# Mutating a nanobody against a Liriomyza odorant binding protein

The target, an odorant binding protein from Liriomyza: MKFITFLLCAGAALAFVQCQDMPEKMKAIKEACQVESRASEDDIKAIAQGMPATSREGKCYHACFMKKLEVLSESGKLDAVKTKAFVSTLSQGNDLTTFMDIIDNCAPIEVEANHCEAASQYADCFTTMAKDKGVKLPRL

The starting binder, a 116-residue nanobody: EVQLVESGGGLVQAGGSLRLFCAASGFPFEYAEMAWLRQAPGKRREWVALIDVDGSTKYADSVKDRFTISRDNAKNTVSLQMNSLKPEDTAIYFCARVLLQIADLWGQGTQVTVSS

Structure prediction before any mutation:
């Protein structure tokens, strides 16, 4: 039996939990990151379709999104533990094992200090390894 | 199949103790943040306790110093030790997986009833 869990709204006990469901949280993150990055609609559409970001604004949109998912840390490094936690809710079975391997191989790569470029470098690593292993990356 | 199964609920007298267990299967438990929640009759579901992947914990003020959440990654289990139970602790207790501060998977729950 699985339960679709509704938001736990604020009461005295909810100081550490948001009153939101996951689809609404994803929408809020996308909107906040569009405002923060000033990415164009075309940049956002391309990223949603799995295309690499080509503009500075598009790369910064992607970095913002990864930070709000806790995949990219505030220091601009991939957080392997948080990334694995996130992916484990989107995939199962052999694909999940493959994604865990991809994360382990991409997390230690050297990236630029600029967080927008770093995010792009991690995305390229994920995409390249996913192609090599014959899997599709989970999309949000 | 991905699931959470709670157990250990029952009837207990005020001032007593009870230990709840949650068995997790179908996902890599060691990477998941876990929680206990409860729902009393006529009330909204509320957070009780949270345990992160590194073992750090948080508690609702109403249960702090009385309840202890723990995890065993070798057995894929989460436990809730409940001491000094009060009638207001009466509720259905749910084990949950947490992502981005949202519970995205729940068990069926286990009833805890504290009699005066």
């Amino acid at each position: 039996m699985k339960f679709i869990t509704f938001l736990l709204c604020a009461g005295a006990a909810l100081a550490f939990v948001q009153c939101q469901d996951m689809p609404e949280k994803m929408k809020a993150i996308k909107e906040a990151c569009q405002v923060e990055s000033r990415a164009s609609e075309d940049d956002i559409k391309a990223i949603a379709q799995g295309m690499p970001a080509t503009s500075r604004e598009g790369k910064c949109y992607h970095a913002c999104f990864m930070k709000k998912l806790e995949v990219l840390s505030e220091s601009g490094k991939l957080d392997a533990v948080k990334t694995k936690a996130f992916v484990s809710t989107l995939s199962q079975g052999n694909d999940l094992t493959t994604f865990m391997d991809i994360i382990d191989n991409c997390a230690p790569i050297e990236v630029e200090a600029n967080h927008c470029e770093a995010a792009s470098q991690y995305a390229d690593c994920f995409t390249t390894m996913a192609k090599d292993k014959g899997v599709k990356l989970p999309r949000l | 199949e991905v699931q959470l199964v709670e157990s250990g609920g029952g009837l207990v007298q005020a001032g007593g103790s009870l230990r709840l267990f949650c068995a997790a299967s179908g996902f890599p438990f060691e990477y998941a943040e876990m929680a206990w929640l409860r729902q009393a009759p006529g009330k909204r579901r509320e957070w009780v306790a949270l345990i992160d992947v590194d073992g750090s914990t948080k508690y609702a003020d109403s249960v702090k110093d009385r309840f202890t959440i723990s995890r065993d990654n070798a057995k894929n289990t989460v436990s809730l030790q409940m001491n000094s139970l009060k009638p207001e602790d009466t509720a259905i207790y749910f084990c949950a997986r947490v992502l981005l501060q949202i519970a995205d998977l729940w068990g069926q729950g286990t009833q805890v009833t504290v009699s005066s």

The site is largely helical. The binder's CDR3 loop reaches target Gln18 to Lys25, Leu69, Glu70, Phe86 and Thr89. CDR1 and CDR2 lie mainly along target Val81 to Met100, while the framework meets the target's hydrophobic N-terminal stretch.

All structures and binding changes here are computed, and none is confirmed by measurement. Numbering is sequential along each chain, without antibody conventions. Residues are the binder's unless assigned to the target, and the baseline is the best design so far.

## L99A and A103L

Is the L99A, A103L variant predicted to bind worse than the baseline?

Result: Yes, far worse. Leu99 rests against target Met22, Phe86 and Thr89, while Ala103 only grazes target Thr5. The variant has no reliable pose. Alanine probably leaves that largely nonpolar patch uncovered, though the added bulk at 103 could also matter.

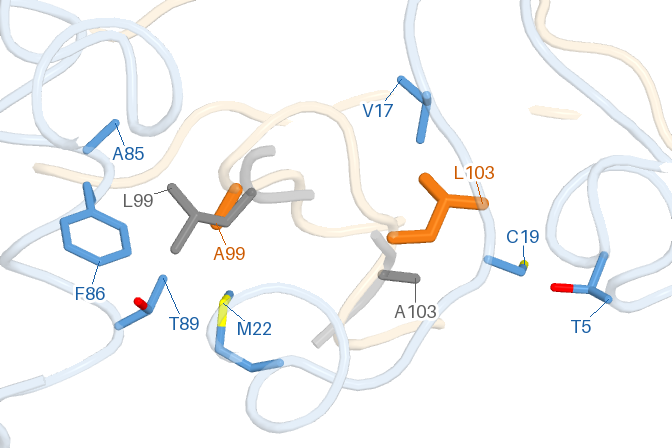
L99A and A103L near target Thr5, Met22, Phe86 and Thr89, with old side chains gray, new ones orange and target residues blue. Only one of the repeated predictions is pictured each time, with dashes for its possible hydrogen bonds; the text goes by what most predictions agree on, which may be fewer bonds.

## Q101D and A103P

Which direction does predicted binding move with Q101D and A103P?

Result: Upward, and this becomes the baseline. Asp101 gives up Gln101's hydrogen bonds to target Gln18, but Pro103 settles against target Val17. The pose shifts, moving framework Leu37 and Arg45 from target Leu8 to Val17. Proline may stiffen the loop usefully, although neither mutation is tested alone.

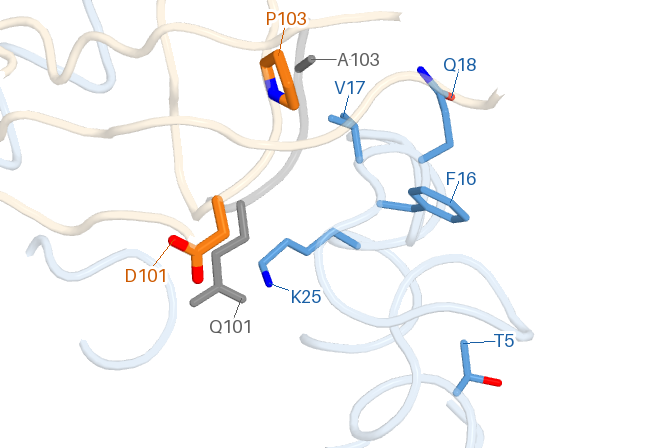
Q101D and A103P beside target Val17 and Gln18.

## P28S and L100V

What would you expect P28S with L100V to do to binding?

Result: A steep predicted decline. Pro28 lies against target Ser88, Leu96 and Met100, and Leu100 against target Lys25, Leu69 and Glu70. No dependable pose emerges afterward. Serine is more polar and valine shorter, so both patches may lose nonpolar cover.

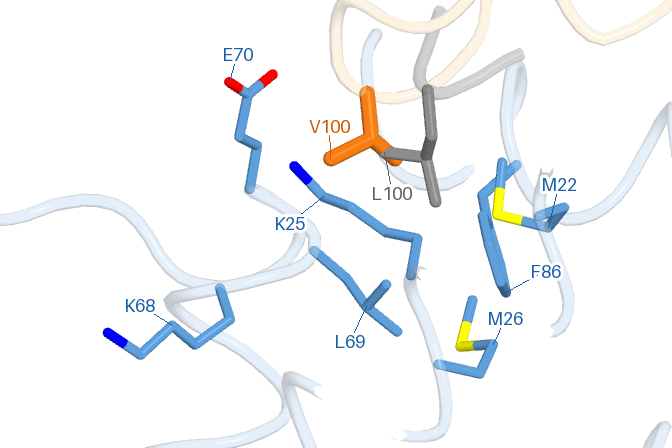
L100V among target Lys25, Leu69 and Glu70.

## P28Y

Does P28Y alone give worse predicted binding than the baseline?

Result: Yes, worse. Tyr28 keeps proline's contact with target Leu96 but loses target Ser88 and Met100. The compact proline ring seems to fit this surface better than a long aromatic side chain.

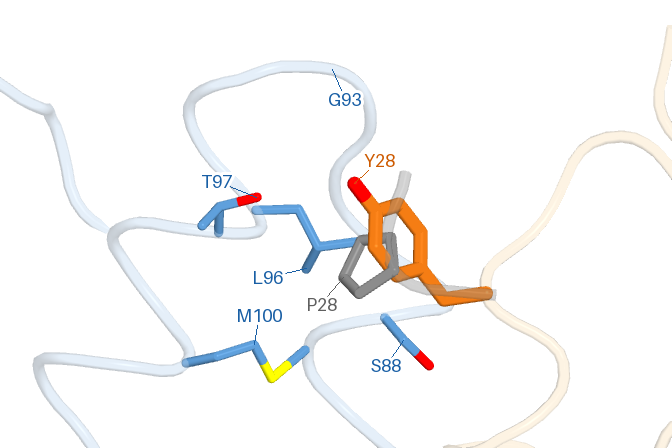
P28Y near target Ser88, Leu96 and Met100.

## Y31F and L100F

Where do Y31F and L100F take predicted binding?

Result: Sharply downward. Tyr31 hydrogen-bonds to target Lys84 and also touches target Ala85 and Met100. Phenylalanine lacks its hydroxyl, and at 100 a rigid ring may crowd leucine's place beside target Leu69. The model cannot place this variant confidently, and either change could be responsible.

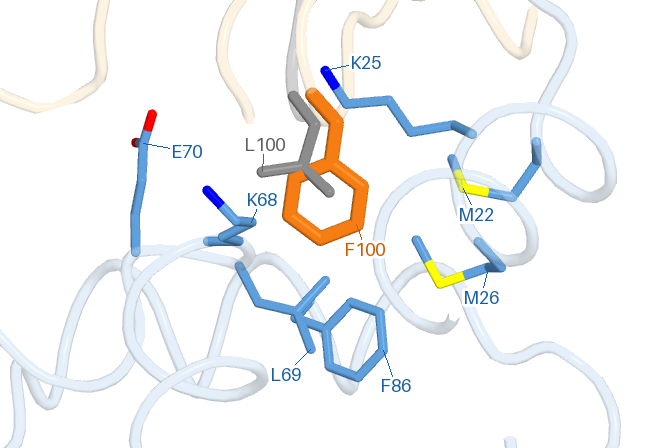
L100F beside target Lys25, Leu69 and Glu70.

## L99D and I102E

If you tried L99D with I102E, what outcome would you anticipate?

Result: A large drop in predicted binding, with no trustworthy pose. Leu99 and Ile102 both touch target Met22, and Ile102 also meets target Asp21 and Lys25. Burying carboxylates around a methionine is probably costly, and Glu102 could repel target Asp21.

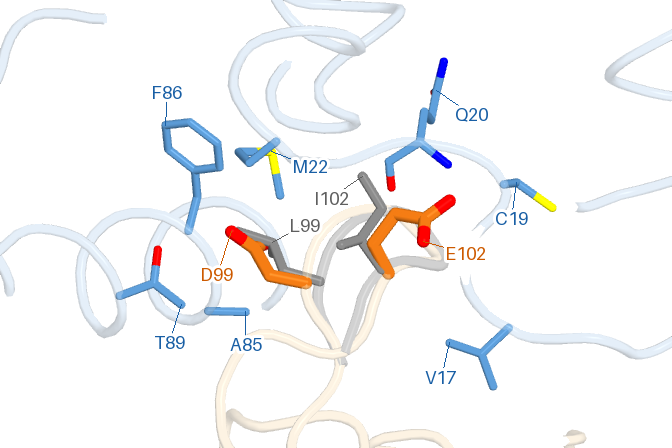
L99D and I102E, laid onto the earlier pose, near target Met22, Phe86 and Thr89.

## D104L

Is the D104L variant expected to bind worse than the baseline?

Result: No, better, and it becomes the baseline. Asp104 just brushes target Thr89, and Leu104 touches target Met22 and Thr89 only lightly. Removing a charge beside this patch may matter more than direct packing.

The pose also shifts. Target Ser88 loses Pro28 but gains contact with Tyr31 and a hydrogen bond from Arg97, while Leu37 and Arg45 let go of target Val17.

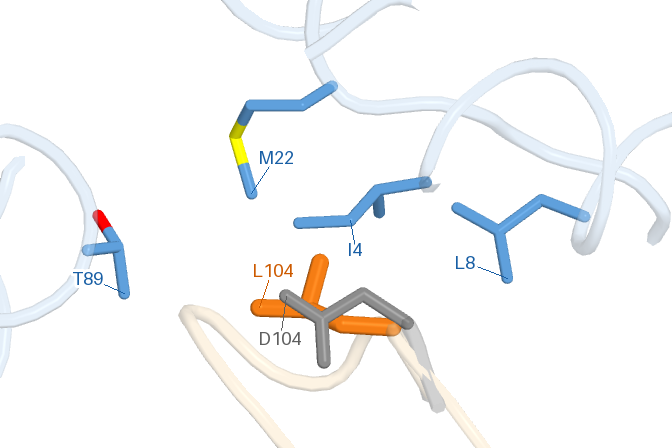
D104L near target Met22 and Thr89, with the old binder laid onto the new pose.

## R97G and L105P

Which way does modelled binding go with R97G and L105P?

Result: Far downward, leaving no credible pose. Glycine removes the side chain with which Arg97 reaches target Ser88. Leu105 has no lasting target contact, but glycine's flexibility and proline's constraint could each disturb the base of CDR3.

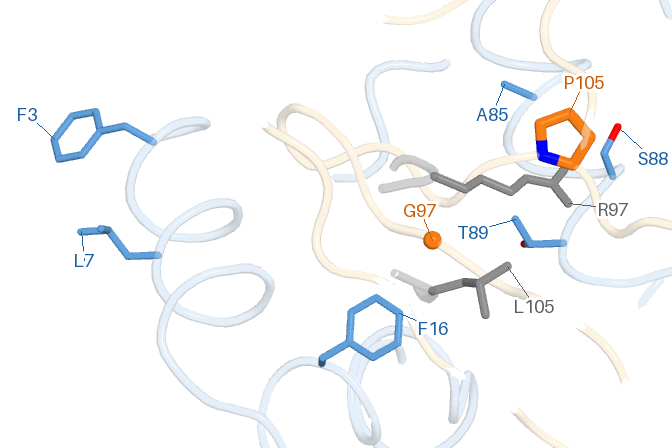
R97G and L105P with target Phe16, Ser88 and Thr89.

## R97S and L100Y

What would you anticipate for binding from R97S with L100Y?

Result: A severe predicted decline, and the pose is unresolved. Serine is probably too short to replace Arg97's hydrogen bond to target Ser88. Tyrosine may be too bulky where Leu100 nestles among target Met22, Lys25, Leu69 and Glu70. The effects cannot be separated.

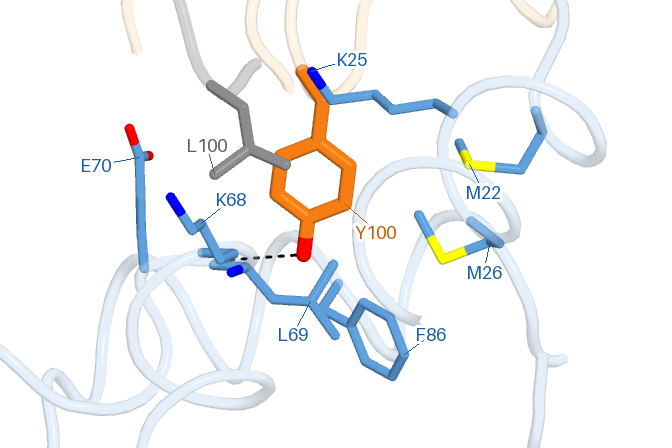
L100Y among target Met22, Lys25, Leu69 and Glu70.

## Y31V and V53L

Is predicted binding worse than the baseline's with Y31V and V53L?

Result: Yes, worse. Tyr31 spans target Lys84, Ser88 and Met100, whereas Val31 reaches only Lys84 and Ala85. Leu53 keeps valine's contact with target Val81, and Pro28 regains target Ser88 as the pose shifts. The shorter reach at 31 is a plausible but unisolated cause.

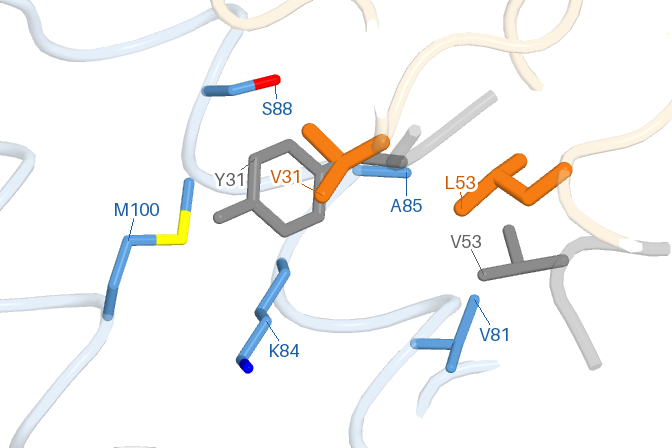
Y31V and V53L along target Val81, Lys84, Ala85 and Ser88.

## L99T

In which direction does L99T move predicted binding?

Result: Downward. Thr99 holds on to target Thr89 but loses target Met22 and Phe86. In the shifted pose Leu100 picks up target Phe86 while losing target Lys25. This single mutation suggests that 99 needs leucine's nonpolar reach, consistent with the alanine and aspartate variants.

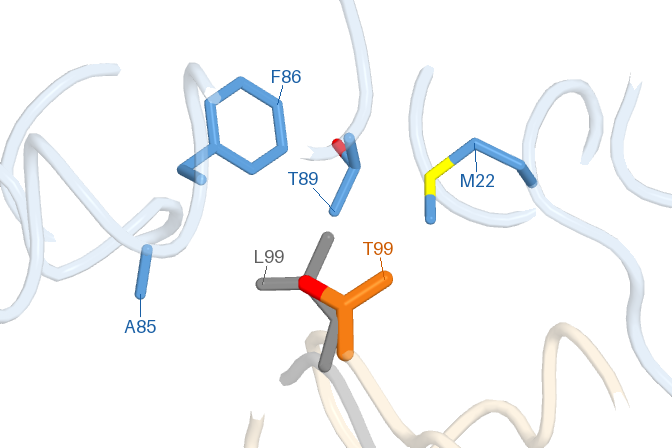
L99T facing target Met22, Phe86 and Thr89.

## P103W

If you tried P103W, what would you expect of binding?

Result: A predicted decline. In this baseline Pro103 has no persistent target contact, and Trp103 finds none either, so contacts do not explain the loss. The pose moves, perhaps because proline helps shape CDR3.

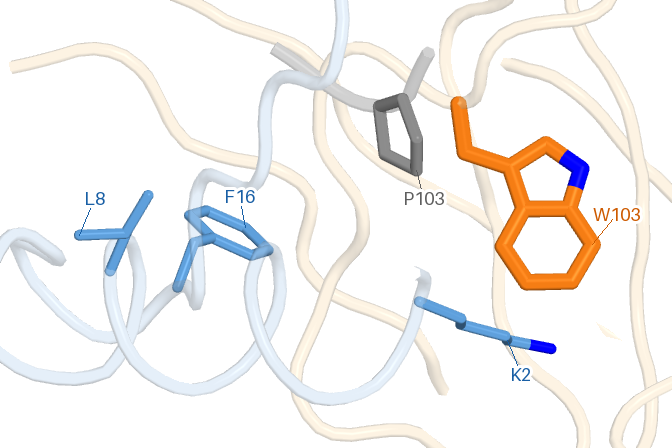
P103W with target Lys2, Leu8 and Phe16.

## E33W and L100M

Is the E33W, L100M variant computed to bind worse than the baseline?

Result: Yes, worse. Trp33 leans on target Lys82, which Glu33 only skims, but Asp52's salt bridge to that lysine disappears as the pose shifts. Met100 retains target Met22, Lys25 and Leu69 while losing target Glu70. Less negative charge near the lysine, or a looser fit at 100, could account for the decline.

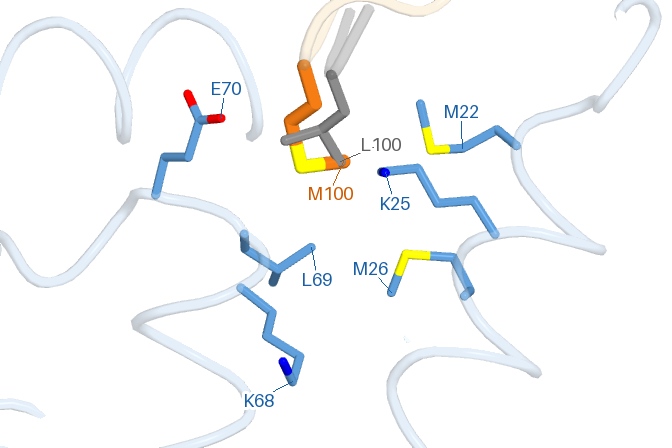
L100M beside target Met22, Lys25, Leu69 and Glu70.

## A32H and S56N

Which direction does predicted binding take with A32H and S56N?

Result: Upward, and both are carried into the baseline. Ala32 makes no regular contact, whereas His32 sits against target Ala85 and hydrogen-bonds to target Ser88. Position 56 stays off the target with either residue. Histidine's polar ring is the likelier contributor, though it is not tested alone.

The pose shifts, bringing Pro28 to target Ser88 and Leu100 to target Phe86. Tyr31 loses target Ser88 and Met100, and Asp52 loses its salt bridge, so that bridge appears dispensable.

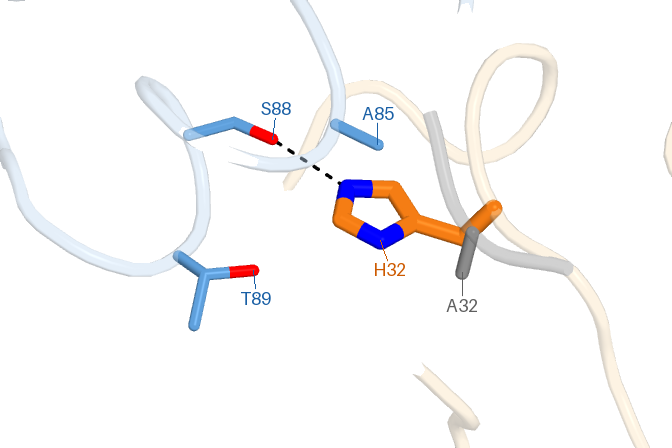
A32H beside target Ala85, Ser88 and Thr89.

## I102P

What outcome for binding would you anticipate from I102P?

Result: A large predicted decline. Ile102 fits against target Asp21, Met22 and Lys25. Pro102 holds none of these, and the binder adopts a different pose. Proline probably both removes useful packing and bends the loop unfavorably.

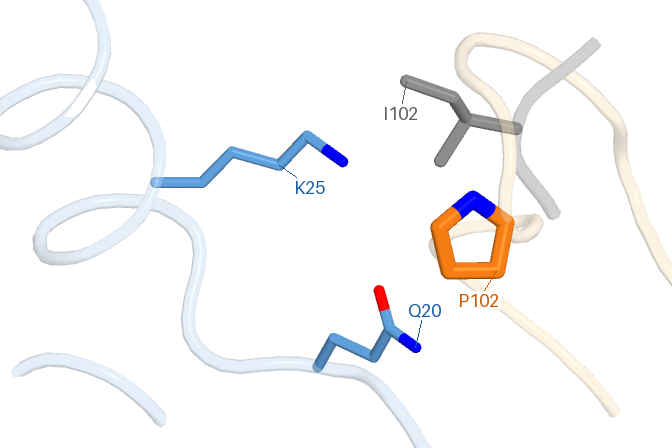
I102P near target Gln20 and Lys25, with the old binder laid onto the new pose.

## V53Y and R97Y

Do V53Y and R97Y leave predicted binding worse than the baseline's?

Result: Yes, much worse. Tyr53 keeps valine's contact with target Val81 and adds target Lys82, while Tyr97, like Arg97 here, only grazes target Thr89. The shifted pose takes Leu100 off target Phe86 but adds a backbone hydrogen bond to target Lys25. These contacts do not readily explain so large a loss.

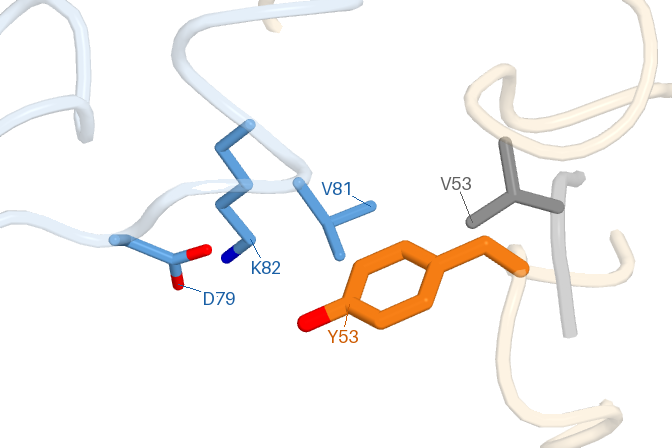
V53Y near target Asp79, Val81 and Lys82.

## L100W and I102V

Where does computed binding move with L100W and I102V?

Result: Steeply downward, with no convincing pose. Tryptophan may overfill Leu100's space between target Lys25, Leu69, Glu70 and Phe86. Valine shortens Ile102's reach toward target Asp21, Met22 and Lys25, which could also contribute.

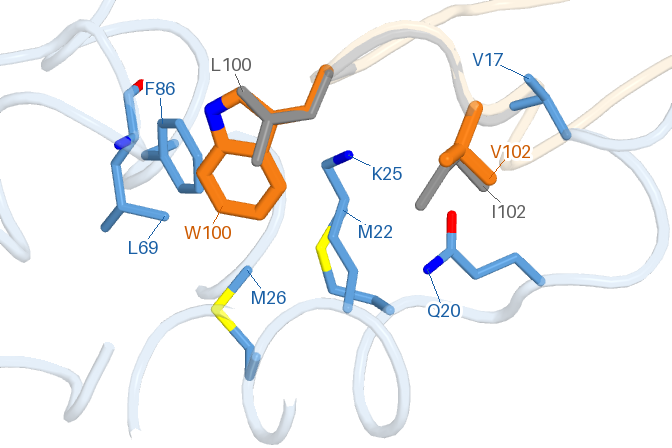
L100W and I102V, laid onto the earlier pose, near target Met22, Lys25, Leu69 and Phe86.

## D101V and I102V

If you tried D101V with I102V, how would you expect binding to fare?

Result: A large predicted decline, again without a settled pose. Asp101 has no stable target contact, though it may support the loop's shape or solvation. Both variants that trim Ile102 to valine fare badly, hinting that its packing near target Met22 matters, but each carries a second mutation.

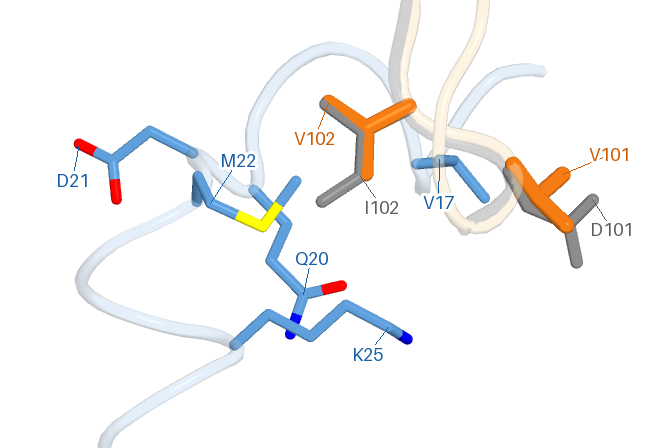
D101V and I102V, laid onto the earlier pose, near target Asp21, Met22 and Lys25.

## What this target wants from a binder

The best design carries A32H, S56N, Q101D, A103P and D104L. It is predicted to bind far better than the starting nanobody, with moderate confidence in the modelled interface.

Its sequence: EVQLVESGGGLVQAGGSLRLFCAASGFPFEYHEMAWLRQAPGKRREWVALIDVDGNTKYADSVKDRFTISRDNAKNTVSLQMNSLKPEDTAIYFCARVLLDIPLLWGQGTQVTVSS

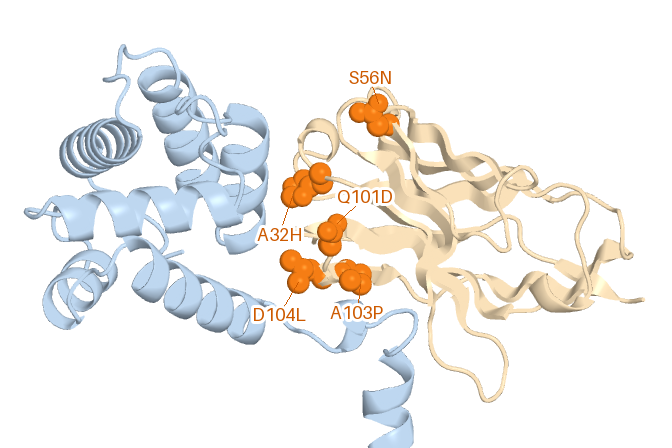
The whole final complex, with the target pale blue, the binder pale orange and the side chains that differ from the start as orange spheres.

The predictions favor an aliphatic CDR3 gathered around target Met22 and Phe86. Leu99 covers both, Leu100 extends toward target Lys25 and Leu69, and Ile102 meets target Asp21, Met22 and Lys25. Single mutations support leucine at 99 and isoleucine at 102, while the case for Leu100 rests on paired ones. Beside them, proline is preferred to tryptophan at 103, and leucine to aspartate at 104.

Along the target's Val81 to Leu96 surface, the models favor compact Pro28, aromatic Tyr31, small nonpolar Val53 and a hydrogen-bonding ring at 32 facing target Ser88. Glu33 forms a salt bridge with target Lys82 in the final model, and framework Trp47 rests on target Val17.

The predictions argue against shortening or charging the aliphatic CDR3 residues, placing aromatic rings at 28 or 100, or putting proline at 102. Replacing Arg97 also looks risky, although it is never changed alone.